The target is a peptidase M10 metallopeptidase domain-containing protein from Bacillales.

Target sequence: MKKIVLGLIVTTSLFTGINSVSAHNLPNAGSESKGWKYVGSHWPSTSTKYFEATTDTWESRFKSGASKFRSESGSKFSISEVSVGNTQNFIENYSSSSATWVARRTVYSVSNDHPARWRIQFNSAKSANSWTTVAAHEIGHVFGLDDLYEGYNNKKLMYGYDSGVRYMQSSDKAGFNYIY

Starting nanobody, numbered sequentially along its chain: EVQLVESGGGLVEAGGSLRLSCVASGLGSSNYLRAWFRQVPGQEREFVSHILWRGKSTYYADSVKGRFTISRDNAKNAMYLQMNELKPDDTAVYYCAAVRLPRGWSTSEEFYDFWGQGTQVTVSS

Predicted starting complex, target first:
Amino acid sequence: MKKIVLGLIVTTSLFTGINSVSAHNLPNAGSESKGWKYVGSHWPSTSTKYFEATTDTWESRFKSGASKFRSESGSKFSISEVSVGNTQNFIENYSSSSATWVARRTVYSVSNDHPARWRIQFNSAKSANSWTTVAAHEIGHVFGLDDLYEGYNNKKLMYGYDSGVRYMQSSDKAGFNYIY
Amino acid sequence: EVQLVESGGGLVEAGGSLRLSCVASGLGSSNYLRAWFRQVPGQEREFVSHILWRGKSTYYADSVKGRFTISRDNAKNAMYLQMNELKPDDTAVYYCAAVRLPRGWSTSEEFYDFWGQGTQVTVSS
Repeated sequence: MKKIVLGLIVTTSLFTGINSVSAHNLPNAGSESKGWKYVGSHWPSTSTKYFEATTDTWESRFKSGASKFRSESGSKFSISEVSVGNTQNFIENYSSSSATWVARRTVYSVSNDHPARWRIQFNSAKSANSWTTVAAHEIGHVFGLDDLYEGYNNKKLMYGYDSGVRYMQSSDKAGFNYIY
Repeated sequence: EVQLVESGGGLVEAGGSLRLSCVASGLGSSNYLRAWFRQVPGQEREFVSHILWRGKSTYYADSVKGRFTISRDNAKNAMYLQMNELKPDDTAVYYCAAVRLPRGWSTSEEFYDFWGQGTQVTVSS
């Protein structure tokens, strides 16, 4: 079973290194048994914009995942493509046969649990049972949910292994509603 | 080592057209934001346009929007600037520039890491 990846939280700026611990975050919210966990950062609102820095195939796969995510959330979230000059957020494809991940979300310049920007990478050297589900899962990281690994969570959108097509369950929604 | 080489500059009458080229080497497999800037002697470099090397998005300064078109040919590792309806105010040295995409984007010259040597465009009245 291939891992759908680690959300890496990286704080970067000209003079900023790794993300610092702060008293203003939502620490340790959620659990495997609750069926959702907080990843330690979340986009400041339920609406985000991105530019596309991929091939047509990966653009299509991401848009499919964004549509799935929006629909299953009851349109709580908005994920909109704009031109490169209008956001710092983007999606890209990356190729690494040695990596264990099929996709990952990175955030930058986190303050008060709010990143200044995010990116999602798709590993074009890997295969997945559903790239639509992978993309929706990574969007889940943008909006603050972490991976789940216990087998009883294996049908939830935020399950961290590739168990096939997964859906936003009531517990995933509970996590998003806690954050937003 | 990344190298950028511009060509296609010259003298043209107002209302005319020119096409600039920028051929790059040493970029490897990374995605880049590639840009055109221009400079009148004694002034800072002014942003003209940028294009994603992988992806469809472009962006233009207001002063050139609708008259200039940025494009690319990935097989030739070339970026182009088609300049139509040229005005005397478009007279400048034109530079191509690049920055690795994970850094983000900006219209400020200091954001870009790699630069060509420039090509002169002169628009006569």

All structures and binding outcomes here are computed predictions, and none has been measured in an experiment.

## Round 1

Problem: What happens when G55H puts a histidine in place of a glycine in the binder's CDR2?

Solution: The variant is predicted to bind more weakly. G55 makes a backbone hydrogen bond with the backbone of target T54, whereas the mutant cannot be placed reliably on the target. Glycine permits backbone angles that other residues resist, and this loop may need that freedom.

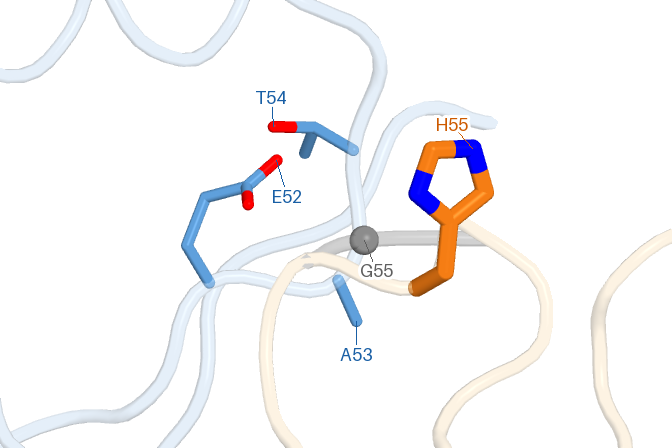
G55H laid onto the earlier design's pose near target E52, A53 and T54, with the old side chain gray, the new one orange and the target blue. Only one of the repeated predictions is pictured each time, with dashes for its possible hydrogen bonds; some don't hold up in repeat predictions, and the text doesn't count them.

## Round 2

Problem: How does the starting design respond to S57N/L101T, in CDR2 and CDR3?

Solution: Predicted binding is reduced. Binder S57 rests against target S83 and V84 and hydrogen-bonds to the V84 backbone, while binder L101 lies against target F51 and F90. The variant has no dependable pose. A small, polar threonine probably suits those rings poorly, but either mutation could be responsible.

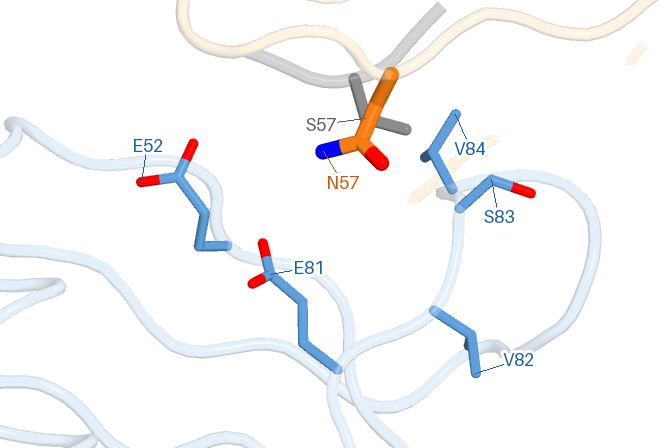
S57N with target E52, E81, S83 and V84.

## Round 3

Problem: What does P102Q do in CDR3?

Solution: It is predicted to strengthen binding greatly, and it becomes the running best. Glutamine keeps the proline's backbone hydrogen bond to target R117, and binder W105 gains contact with target F51. Removing the rigid proline ring may let CDR3 settle more closely against the target.

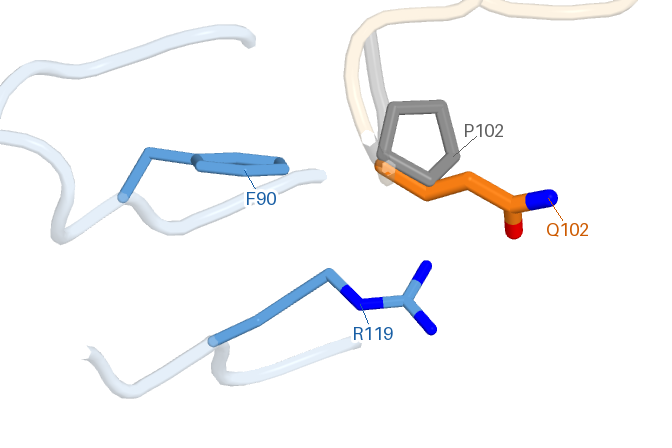
P102Q with target F90 and R119.

## Round 4

Problem: With Q102 in place, what follows from L52I/W105Y, in CDR2 and CDR3?

Solution: This pair is predicted to bind far more weakly. Binder L52 and W105 both cover target F51 and V84, and W105 also reaches G85 and Q88 and forms hydrogen bonds with T87 and Q88. No trustworthy pose emerges for the variant. Reshaping both residues may spoil the fit to one shared greasy patch, though their effects cannot be separated.

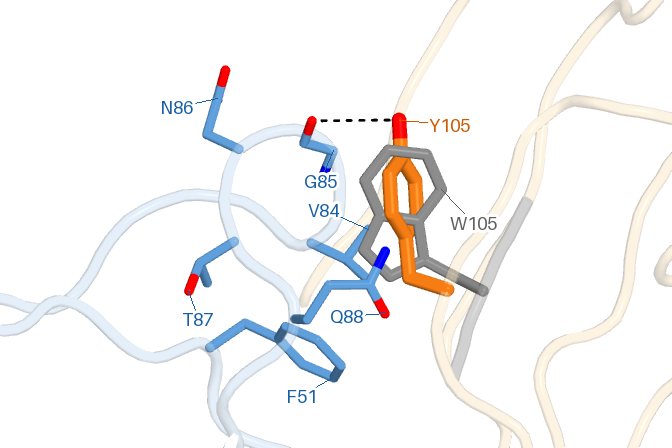
W105Y with target F51, V84, G85, T87 and Q88.

## Round 5

Problem: Does the methyl group that S57T adds to CDR2 matter?

Solution: Yes, the mutation is predicted to impair binding. Like serine, threonine touches target S83 and V84 and hydrogen-bonds to the V84 backbone, so the contacts do not explain the loss. Branching next to the backbone may be awkward here.

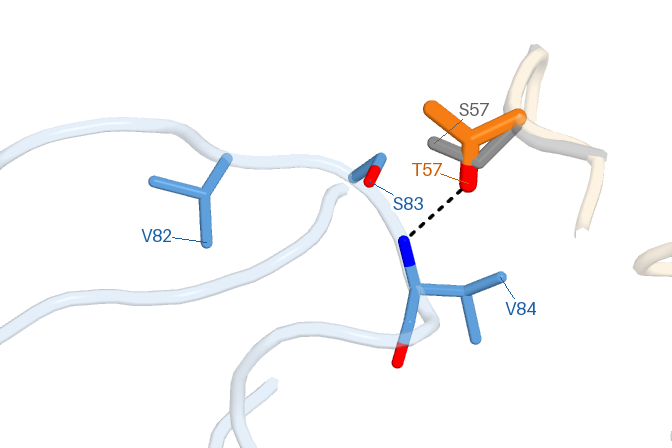
S57T with target V82, S83 and V84.

## Round 6

Problem: What is the effect of H50Y/W105I, in CDR2 and CDR3?

Solution: The pair outperforms the running best in silico and replaces it. Binder H50 only grazes target V84, but Y50 sits firmly against it. Binder I105 keeps the tryptophan's contacts with target F51, V84 and Q88, including the hydrogen bond to Q88, while giving up G85 and T87. Better nonpolar cover of V84 may be the gain, but neither mutation earns the credit alone.

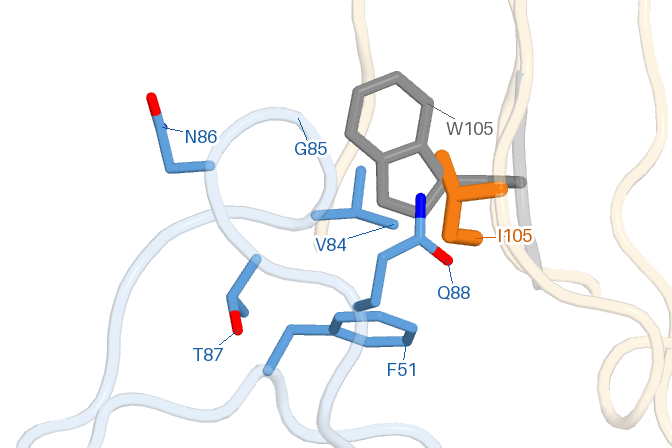
W105I with target F51, V84, G85, T87 and Q88.

## Round 7

Problem: Y59F/G104E removes a hydroxyl from CDR2 and adds an acid to CDR3, so how does the design fare?

Solution: It is predicted to bind more weakly. Binder Y59 leans on target G85, which F59 merely brushes. E104, like the glycine, hardly meets target Q88 and R117 and forms no salt bridge. Binder K56 gains a hydrogen bond to target E52, but binder S57 and R103 lose theirs to V84 and R117, and binder L101 leaves target F51. Both loops appear to be disturbed.

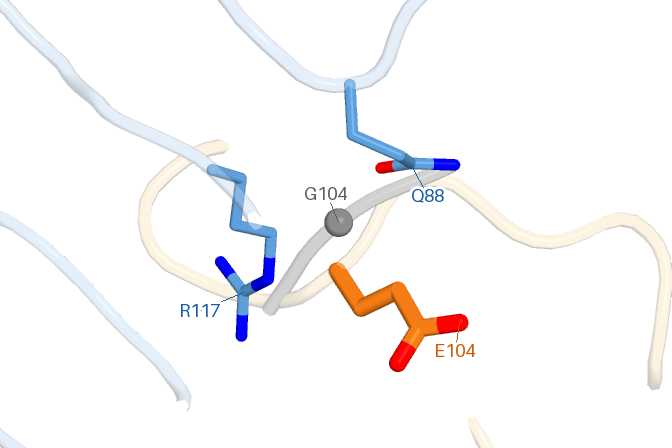
G104E with target Q88 and R117.

## Round 8

Problem: What comes of R54H in the binder's CDR2?

Solution: Predicted binding is reduced. The arginine lies along target T55 and hydrogen-bonds to the backbone of target N93. Histidine only skims target A53 and T54, and neighbouring binder G55 loses its bond to T54. Arginine's reach probably helps hold this loop in position.

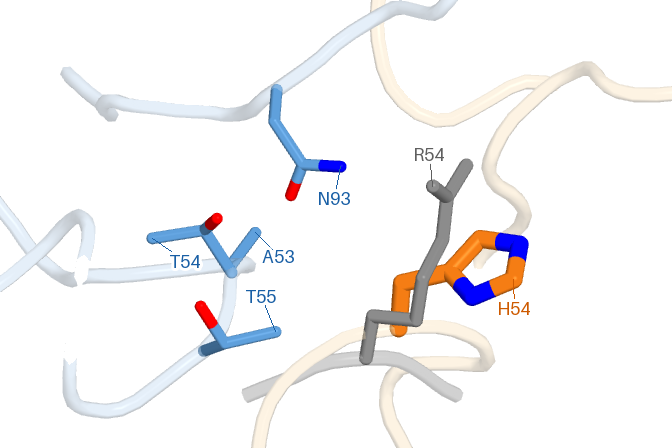
R54H with target A53, T54, T55 and N93.

## Round 9

Problem: How does CDR2 respond to L52V/G55K?

Solution: The variant underperforms in silico by a wide margin. Binder V52 still touches target F51, A53 and V84, and K55 trades the glycine's backbone bond to T54 for salt bridges with target E52, D56 and E59. However, binder K56 loses its bridge to E59, S57 its bond to V84, and I105 its close fit against Q88. The new charge pairs apparently cannot repay the disruption around them.

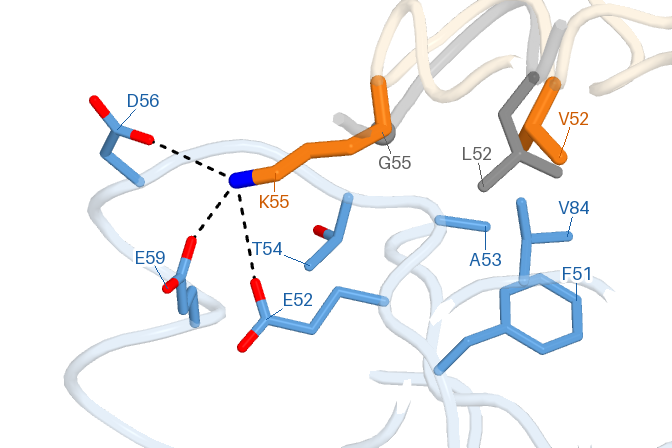
L52V/G55K with target F51, E52, T54, D56, E59 and V84.

## Round 10

Problem: What does L52I/R103D do, with a leucine isomer in CDR2 and a reversed charge in CDR3?

Solution: It is predicted to weaken binding. Binder I52 retains the contacts with target F51, A53 and V84. D103 pairs with target K3, but the backbone bond that R103 makes to target R117 is gone. Binder G55 and S57 also lose their bonds to T54 and V84, which suggests that these backbone anchors matter more than an added salt bridge.

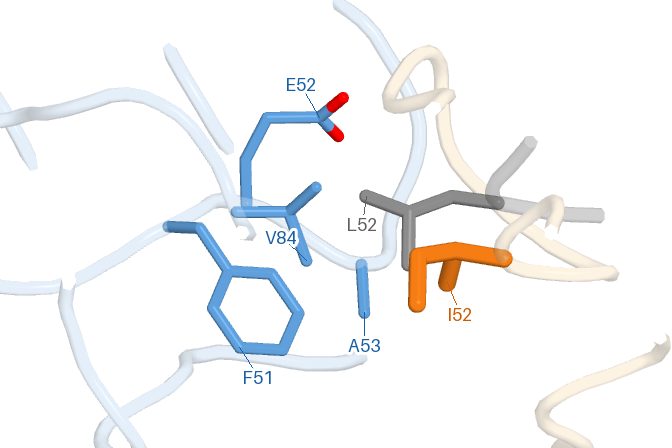
L52I with target F51, E52, A53 and V84.

## Round 11

Problem: What happens with S57E/R103Y, in CDR2 and CDR3?

Solution: Predicted binding is about unchanged, so the running best stays. Binder E57 keeps the serine's contacts with target S83 and V84 but approaches the like charge of target E81. Y103 gives up the bond to target R117, binder K56 loses its bridge to E59, and binder I105 loosens from Q88. The contacts do not explain why these losses cost so little.

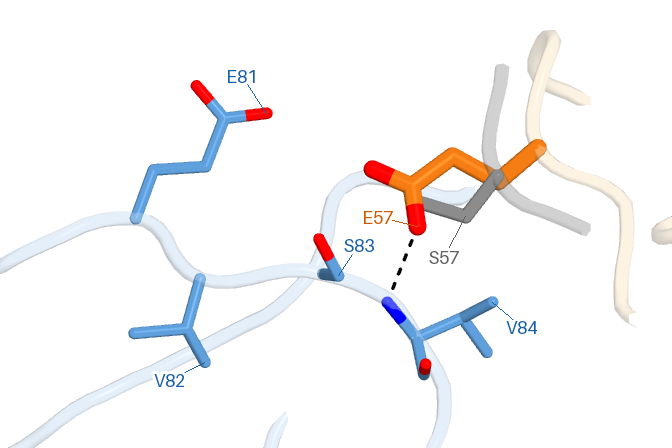
S57E with target E81, V82, S83 and V84.

## Round 12

Problem: How does S29D/K56R, in CDR1 and CDR2, compare with the running best?

Solution: It is predicted to bind more tightly, and both mutations are carried forward. Binder S29 scarcely reaches target Y94, and D29 has no lasting target contact. R56 keeps the lysine's salt bridge to target E59, while binder R54 gains contact with target A53. Arginine's broad charged group may steady CDR2, although an indirect effect of D29 is also possible.

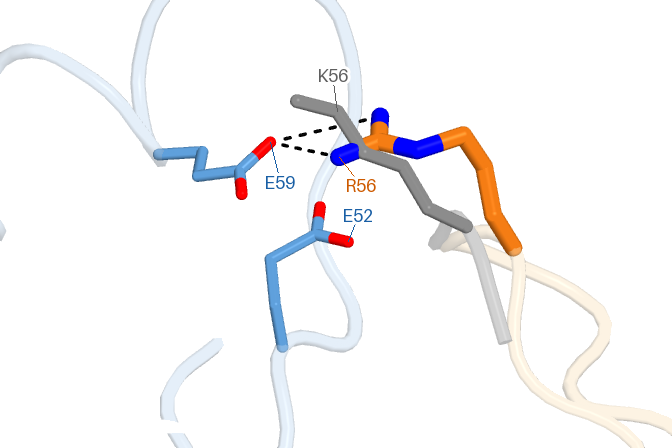
K56R with target E52 and E59.

## Round 13

Problem: What results from L52P/L101F, which replaces a leucine in each of CDR2 and CDR3?

Solution: Predicted binding is sharply reduced. Both leucines touch target F51, with L52 also on V84 and L101 on F90. The variant's placement is too uncertain to read contacts from. Proline may distort CDR2, or phenylalanine may crowd the target's rings.

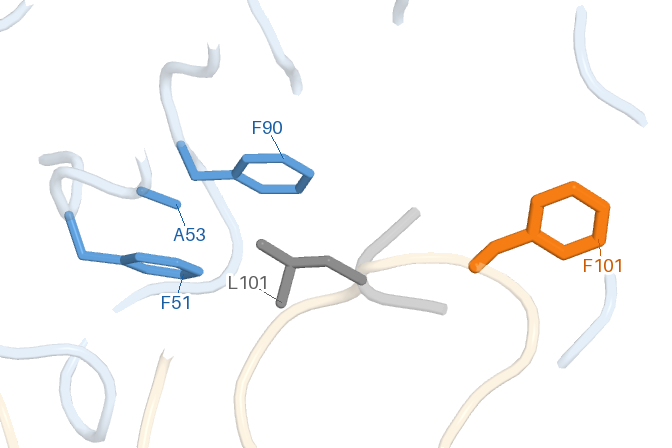
L101F laid onto the earlier design's pose near target F51, A53 and F90.

## Round 14

Problem: Y50H/S108K restores the histidine in CDR2 and adds a lysine to CDR3, but with what effect?

Solution: The pair underperforms in silico. Binder Y50 presses against target V84, whereas H50 makes only glancing contact with V84 and G85. Neither serine nor lysine at binder position 108 engages the target steadily, so the poorer cover of V84 is the likelier cause.

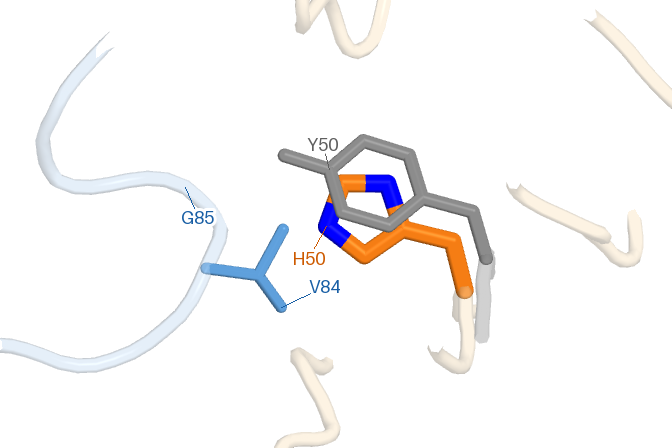
Y50H with target V84 and G85.

## Round 15

Problem: What follows from R54G/E110H, in CDR2 and CDR3?

Solution: The variant is predicted to bind much more weakly. Binder G54 makes a backbone bond with target T54, but the arginine's side-chain contacts with A53, T54, T55 and N93 disappear. Binder G55, R56 and S57 lose their links to T54, E59 and V84. Binder position 110 has no stable target contact before or after, so, in keeping with round 8, R54 probably braces CDR2.

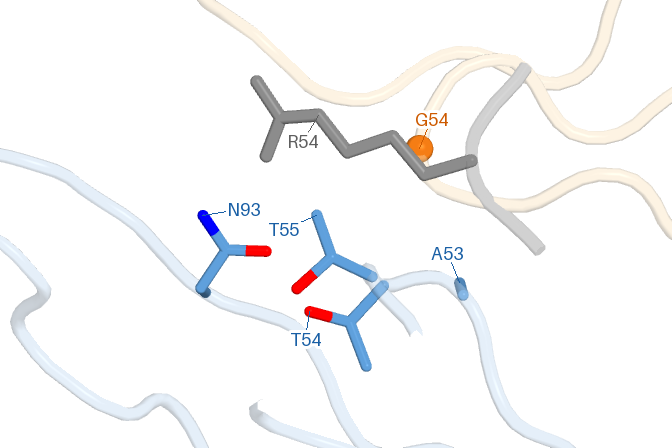
R54G with target A53, T54, T55 and N93.

## Round 16

Problem: Both mutations in Y50F/S57G remove a hydroxyl from CDR2, so what changes?

Solution: Predicted binding stays roughly level, and the running best is kept. Binder F50 covers target V84 as tyrosine does, suggesting that the ring matters more than its hydroxyl. G57 loses the hydrogen bond to V84 and most of its contact there, while binder L52 gains contact with target A53, perhaps in compensation.

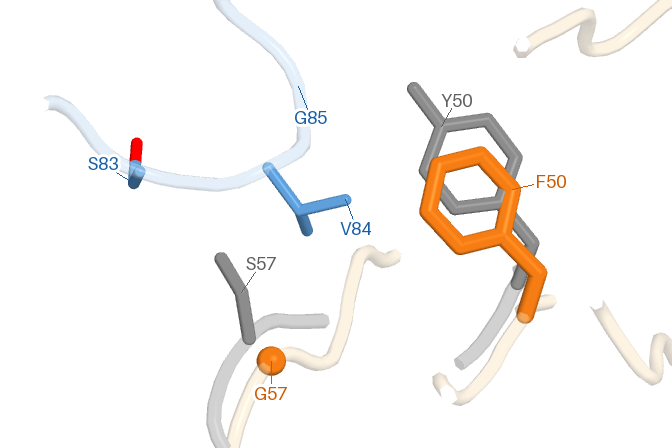
Y50F/S57G with target S83, V84 and G85.

## Round 17

Problem: How do the adjacent CDR2 mutations G55Y/R56K fare?

Solution: They are predicted to impair binding severely. In the running best, binder G55 bonds to the backbone of target T54 and R56 pairs with target E59, but the variant finds no convincing pose. Lysine at 56 made that same salt bridge in earlier designs, so suspicion falls mainly on losing the glycine.

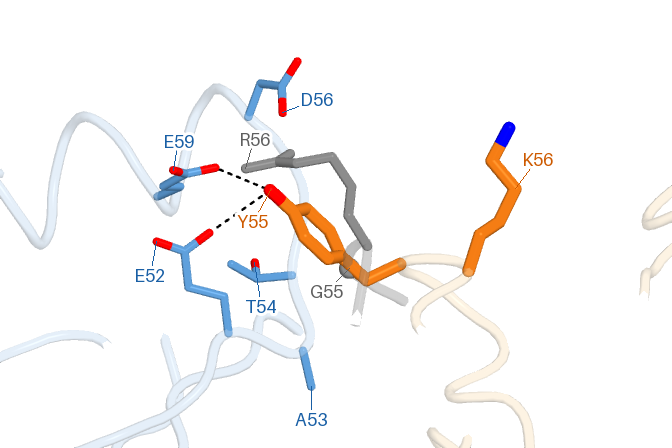
G55Y/R56K with target E52, T54, D56 and E59.

## Round 18

Problem: What does Y50N do by itself in CDR2?

Solution: It is predicted to weaken binding greatly. Asparagine keeps only a faint touch on target V84, which the tyrosine covers, and the pose shifts, with binder L52 gaining contact with target A53. A short polar side chain seems a poor partner for this valine.

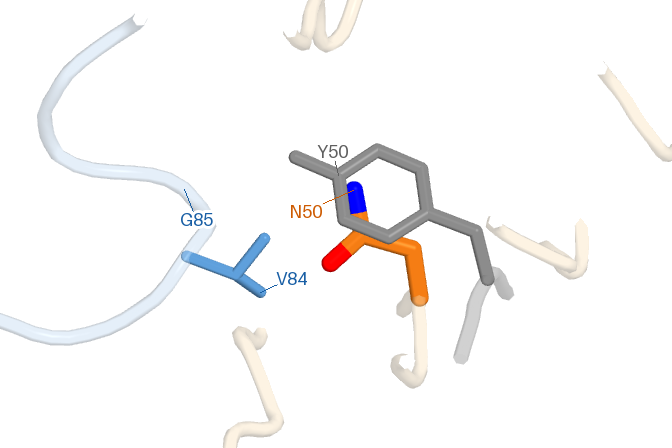
Y50N with target V84 and G85.

## What the target wants

The best design comes from round 12 and carries S29D/H50Y/K56R/P102Q/W105I. It is predicted to bind far more tightly than the start, with a confidently modelled interface.

Final sequence: EVQLVESGGGLVEAGGSLRLSCVASGLGDSNYLRAWFRQVPGQEREFVSYILWRGRSTYYADSVKGRFTISRDNAKNAMYLQMNELKPDDTAVYYCAAVRLQRGISTSEEFYDFWGQGTQVTVSS

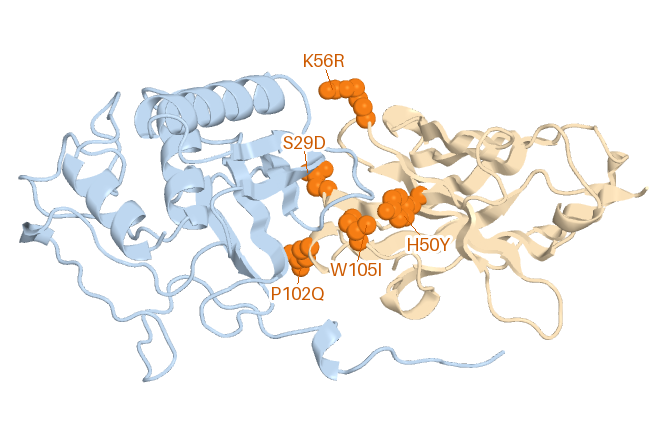
The whole final complex, with the target pale blue, the binder pale orange and the side chains that differ from the start as orange spheres.

The predictions favor nonpolar cover of target F51, V84 and F90. On the binder, that means a large aromatic ring at 50, leucines at 52 and 101, and a hydrophobic residue such as isoleucine at 105. Only position 50 among these is tested alone.

Around that patch, they favor arginine at binder position 54 to span the target loop from A53 to T55, glycine at 55 for the backbone bond with T54, and a positive residue at 56 facing E59. Binder S57 bonds to the backbone of target V84, though glutamate and glycine are tolerated in paired mutations, and binder Y59 rests on target G85. Glutamine is preferred to proline at binder position 102. In the final model it bonds to target R119, and both its backbone and that of binder R103 bond to target R117.

The predictions argue against replacing binder G55, shortening R54, or placing asparagine at 50 or threonine at 57. They also give no reward for new salt bridges that come at the expense of existing backbone hydrogen bonds.